Q: How can a nanobody grip a site where aromatic and greasy side chains, which favor burial, lie among charged ones that need water or a partner? The target is the UPF0225 protein YchJ from Nitrosophilus labii.

Target: MAPDALTLMKSRYCAYATGKVHYIIKTTHPDNSDYTEDTKRWKEDIALFCKNTDFLKLTVLQFIDGKEEAYVTFSAILSSGELKEKSRFLKKDGKWLYVDGEFN

Starting nanobody: QVQLQESGGGLVQAGGSLRLSCAASGSDLSYYASGWYRQAPGKQRELLASISRNGKTTYADSVKDRFTISRDNAKNTVYLQINSLKPEDTAVYYCNSGISVFGKIALPYWGQGTQVTVSS

A: Every structure and outcome here is computed, not measured. Numbering is sequential along each chain, with no antibody scheme. The nanobody's CDR3 covers the target's hydrophobic patch around Y16, F49 and L83, CDR2 meets the S33–T36 loop, and CDR1 reaches R41. This design is the first baseline.

Q: What do S27D and S100I do to the nanobody?

A: Predicted stability is about unchanged. In CDR1, D27 turns a hydrogen bond with target R41 into a salt bridge, while in CDR3, I100 touches target D34 but loses serine's hydrogen bond. The effects may cancel, and the baseline stays.

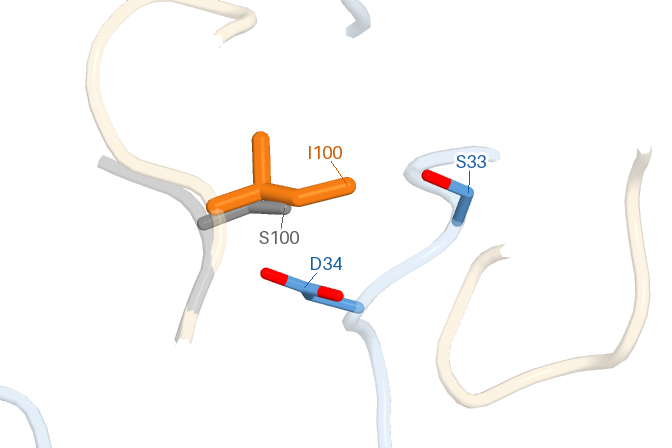
S100I beside target S33 and D34, with the old side chain gray, the new one orange and target residues blue. Only one of the repeated predictions is pictured each time, with dashes for its possible hydrogen bonds; the text follows the consensus of the predictions, so the two can differ.

Q: And V101A with L107V?

A: They are predicted to destabilize the complex. In the baseline, V101 rests against target Y16 and F49, and L107 against L48 and F49. Smaller side chains probably cover that patch less well, though the mutant has no reliable pose to confirm it.

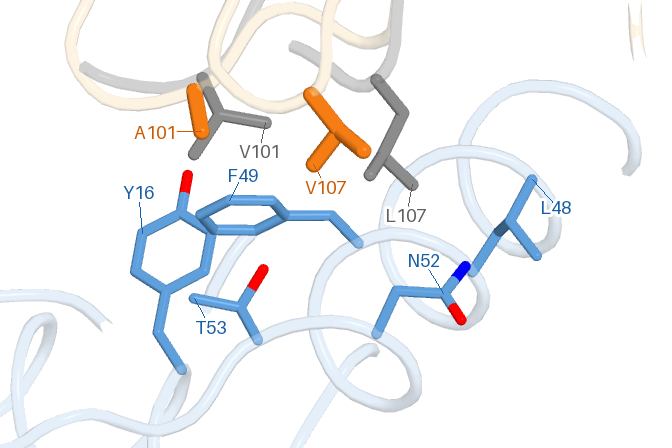
L107V and V101A with target Y16, L48, F49 and N52.

Q: What about Y31I and L107E?

A: This pair is also predicted to destabilize the complex, and its placement is uncertain. I31 removes the ring lying against target R41, and E107 may put a charge against the target's nonpolar L48 and F49.

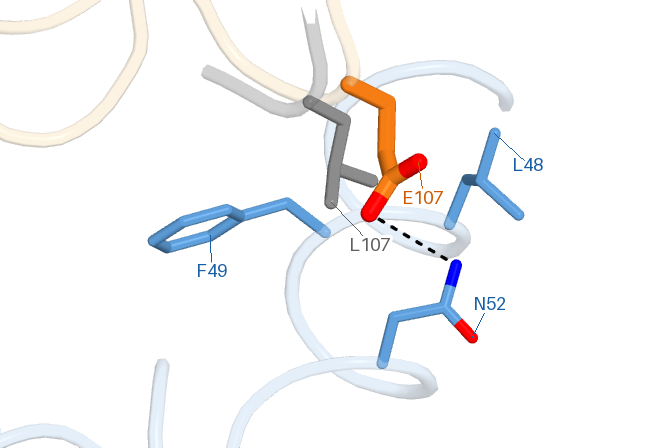
L107E with target L48, F49 and N52.

Q: How does R53L with I99E fare?

A: A large destabilization is predicted. R53 in CDR2 normally hydrogen-bonds to the backbone of target D34, which a leucine side chain cannot do. I99 lies against target D45 and I46, where glutamate could be repelled. Without a dependable pose, both explanations are tentative.

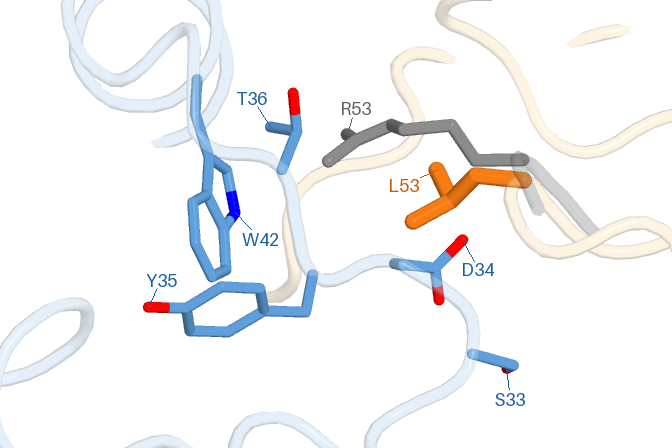
R53L, laid onto the earlier design's pose, with target S33 to T36 and W42.

Q: What of Y31F and F102L?

A: The mutant is predicted to destabilize the complex, with no trustworthy pose. F31 drops a hydroxyl near target R41. F102 sits among target Y16, F55, F74 and L83, a pocket that leucine may fill poorly.

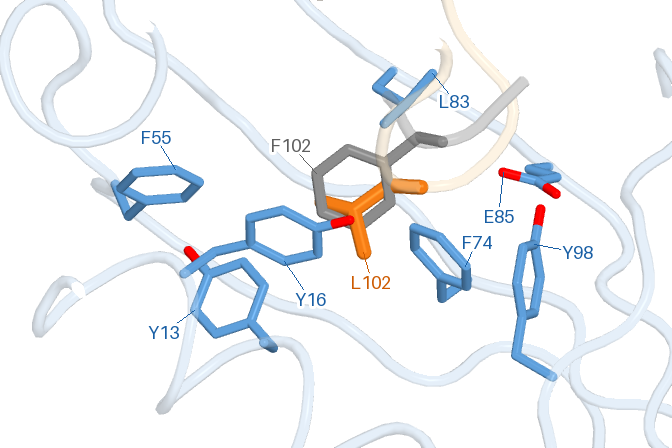
F102L with target Y16, F55, F74, L83 and Y98.

Q: And S100D with V101L?

A: The prediction is a less stable complex of uncertain geometry. D100 would set an acid beside target D34, where serine makes a hydrogen bond, and L101 might crowd target Y16 and F49.

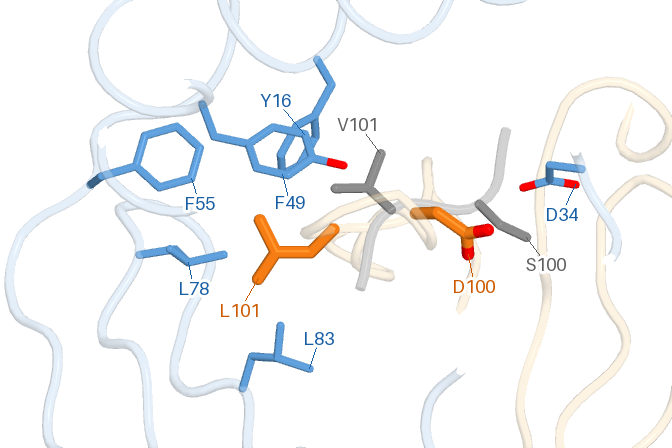
V101L and S100D with target Y16, D34 and F49.

Q: What follows from I99V and L107P?

A: They are predicted to destabilize the complex, leaving the pose unresolved. Valine has less reach toward target I46, and proline may both bend CDR3 and give up leucine's contact with target L48 and F49.

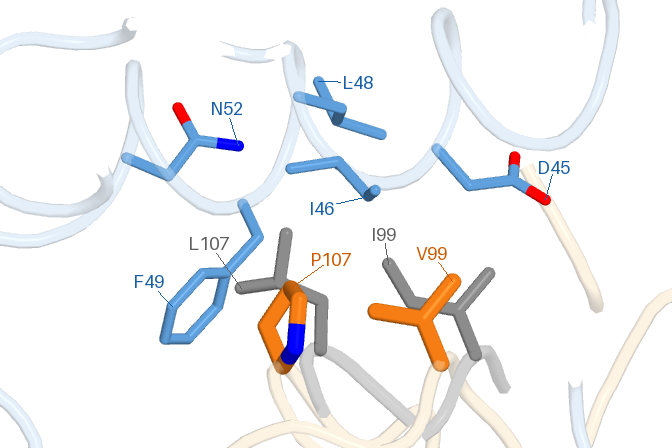
L107P and I99V with target D45, I46, L48 and F49.

Q: How about K104R and L107W?

A: Destabilization is predicted, again without a clear pose. K104 lies along target L83 and F103, and L107 against the helix bearing L48 and F49. The bulkier replacements may not fit. The starting design remains the baseline.

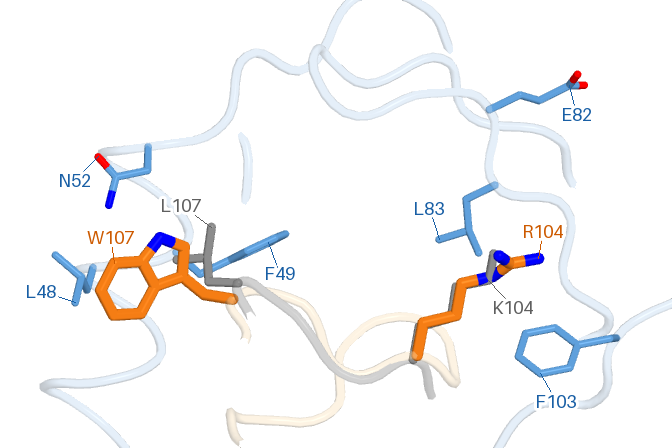
K104R and L107W with target L48, F49, L83 and F103.

Q: What about S27N and K104N?

A: Predicted stability barely moves, so neither is kept. N27 lets go of target R41, and N104 keeps target L83 but loses F103. A new salt bridge from the nanobody's R53 to target D45 may compensate.

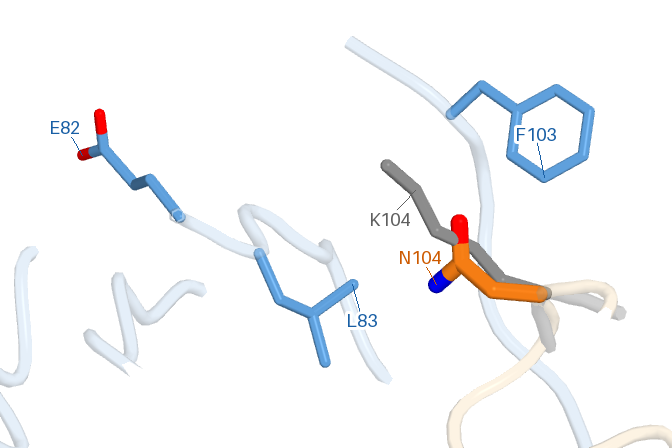
K104N with target E82, L83 and F103.

Q: And Y59W with F102W?

A: They are predicted to stabilize the complex and become the baseline. W102 keeps phenylalanine's partners, adds target F49 and Y98, and makes a backbone hydrogen bond to D34, although the nanobody's S27 loses its bond to target R41. Position 59 in CDR2 has no lasting contact either way, so fuller pocket filling is the likelier cause, though it is not isolated.

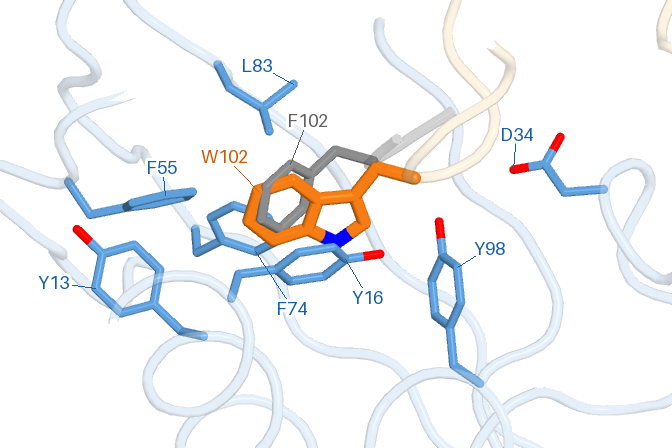
F102W with target Y16, D34, F55, F74, L83 and Y98.

Q: What do Y31F and G103F do?

A: They are predicted to destabilize the complex. F31 only grazes target R41. The nanobody's F103 reaches target F74, A76 and L83, but glycine's backbone bond to D34 disappears. The pose shifts and W102 loses target F55, suggesting that the added ring displaces the loop.

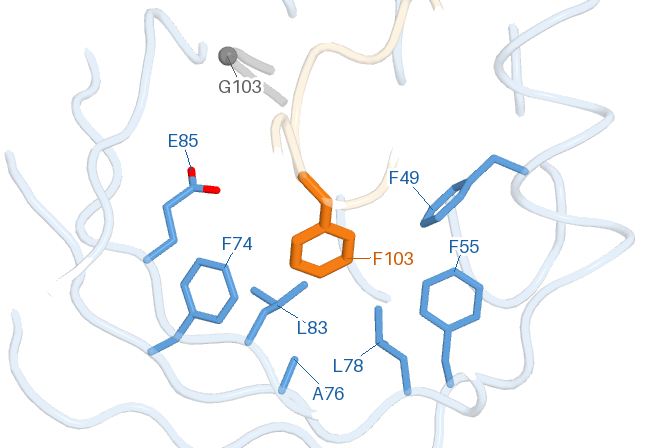
G103F, with the old binder laid onto the new pose, near target F74, A76 and L83.

Q: How do Y32R and S100R fare?

A: The complex is predicted to be stabilized, and both join the baseline. R100 replaces serine's hydrogen bond to target D34 with a salt bridge, and the backbone of the nanobody's G103 now bonds to target E85. Position 32 has no steady partner before or after. Charge pairing plausibly helps, fitting the earlier results with isoleucine and aspartate at 100.

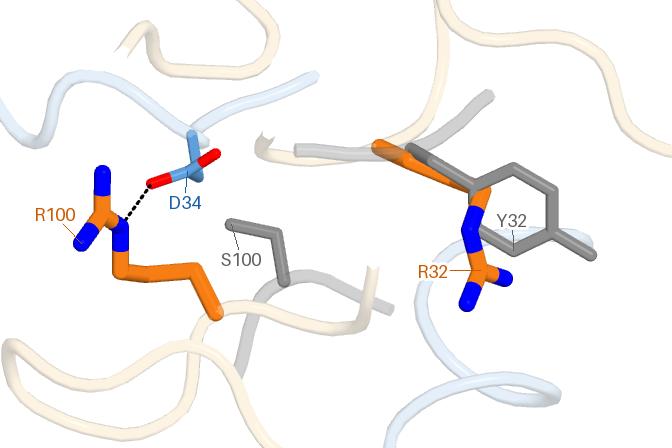
S100R and Y32R with target D34.

Q: What about Y31H and W102F?

A: They are predicted to destabilize the complex sharply. H31 still lies against target R41, but F102 loses tryptophan's contacts with target Y13, F55, E85 and Y98. An underfilled pocket seems the likelier cause.

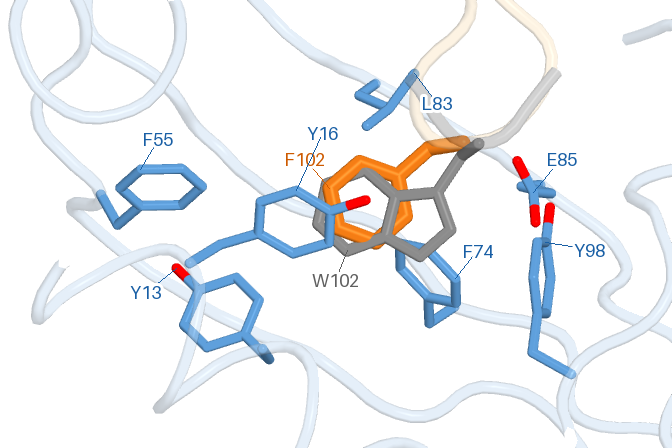
W102F with target Y13, Y16, F55, F74, L83, E85 and Y98.

Q: And G103L with K104W?

A: Stability is predicted to fall. L103 keeps the backbone bond to target E85 and adds contact with target G101 to F103, while W104 extends from target L83 to S80 and G81. However, CDR2 loses hydrogen bonds to target S33 and Y35, so the bulk may disturb the fit elsewhere.

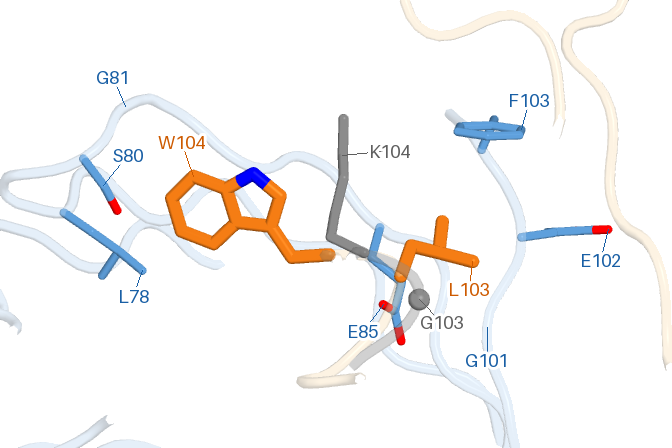
G103L and K104W with target S80, G81, E85 and F103.

Q: What of N54Y and K104D?

A: This mutant is predicted to destabilize the complex greatly. Y54 trades asparagine's backbone-directed bonds with target S33 and Y35 for a bond to T36, and neighboring R53 loses its bond to the target's D34 backbone. D104 still touches target L83, but may be unwelcome near the target's acidic E82 and E85.

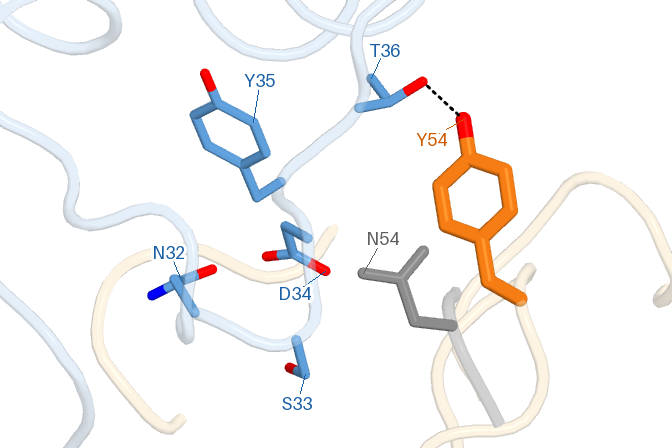
N54Y with target S33, D34, Y35 and T36.

Q: How about W102F with K104A?

A: A large loss of stability is predicted. F102 gains a backbone bond to target Y98 but covers less of the pocket, and A104 only brushes target L83. Both mutants that restore phenylalanine fare badly, which points toward tryptophan, although each carries another change.

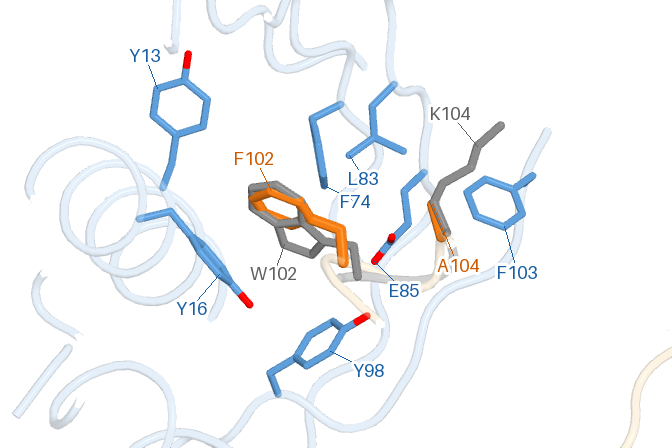
W102F and K104A with target Y16, F74, L83, Y98 and F103.

Q: And G103S with A106G?

A: These are predicted to stabilize the complex and are carried forward. S103 keeps the backbone bond to target E85 and adds contact with target F103. G106 nearly leaves target F49, but the nanobody's I99 now reaches it, and P108 meets target S80. Small residues may let CDR3 settle closer, despite some lost CDR2 hydrogen bonds.

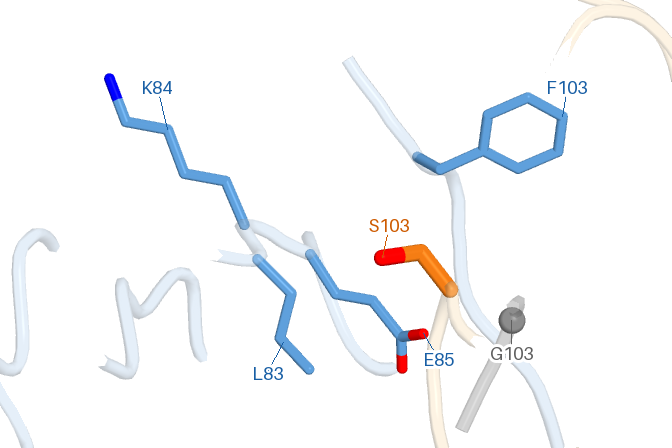
G103S with target L83, K84, E85 and F103.

Q: What do R53P and Y109F do?

A: They are predicted to destabilize the complex severely. Proline, lacking both a backbone NH and a polar side chain, loses R53's hydrogen bonds to target D34. F109 lacks the hydroxyl of Y109, and its link to target N52 vanishes. Either loss could matter, and the baseline stays.

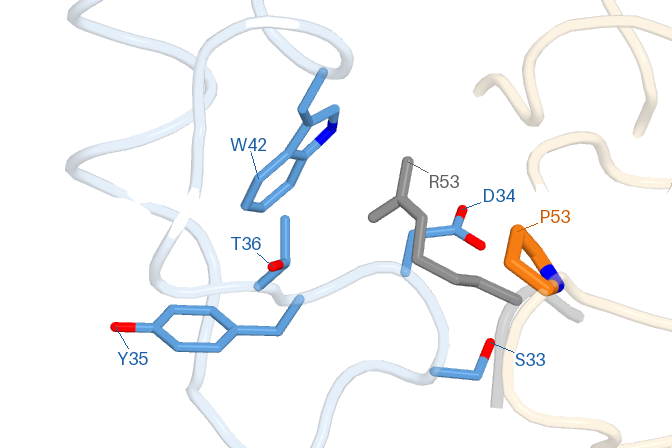
R53P with target S33 to T36 and W42.

Q: Which design is best overall?

A: The one carrying Y32R, Y59W, S100R, F102W, G103S and A106G. It is predicted to form a far more stable complex than the start, with a confidently modelled interface in which R32 now pairs with target D45.

Final nanobody: QVQLQESGGGLVQAGGSLRLSCAASGSDLSYRASGWYRQAPGKQRELLASISRNGKTTWADSVKDRFTISRDNAKNTVYLQINSLKPEDTAVYYCNSGIRVWSKIGLPYWGQGTQVTVSS

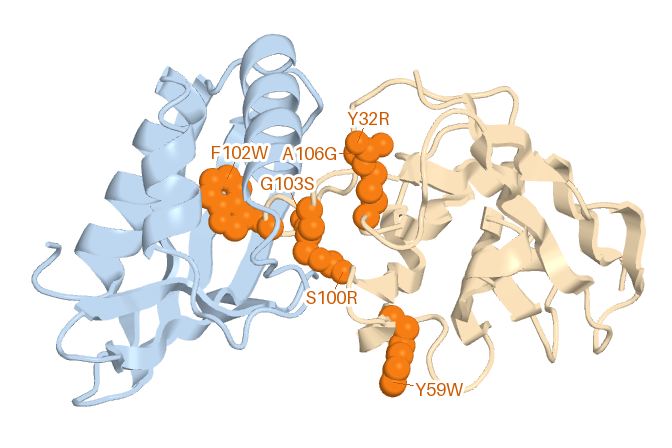
The whole final complex, with the target pale blue, the binder pale orange and side chains that differ from the start as orange spheres.

Q: What does this target want from a binder?

A: The predictions favor a hydrophobic CDR3 core with polar partners around it, though paired changes leave individual credit uncertain. Binder W102 fills the target's pocket of Y13, Y16, F74, L83 and Y98, while aliphatic I99, V101 and L107 cover target F49. Arginines at binder 100 and 32 meet target D34 and D45. The binder's R53 and N54 hydrogen-bond to the target's S33–D34 backbone, and its Y109 to target N52. Small residues suit binder 103 and 106.

The predictions argue against a smaller side chain at binder 102, bulk at 103, acids at 99, 100, 104 or 107, and changes that remove the hydrogen bonds at 53 and 54.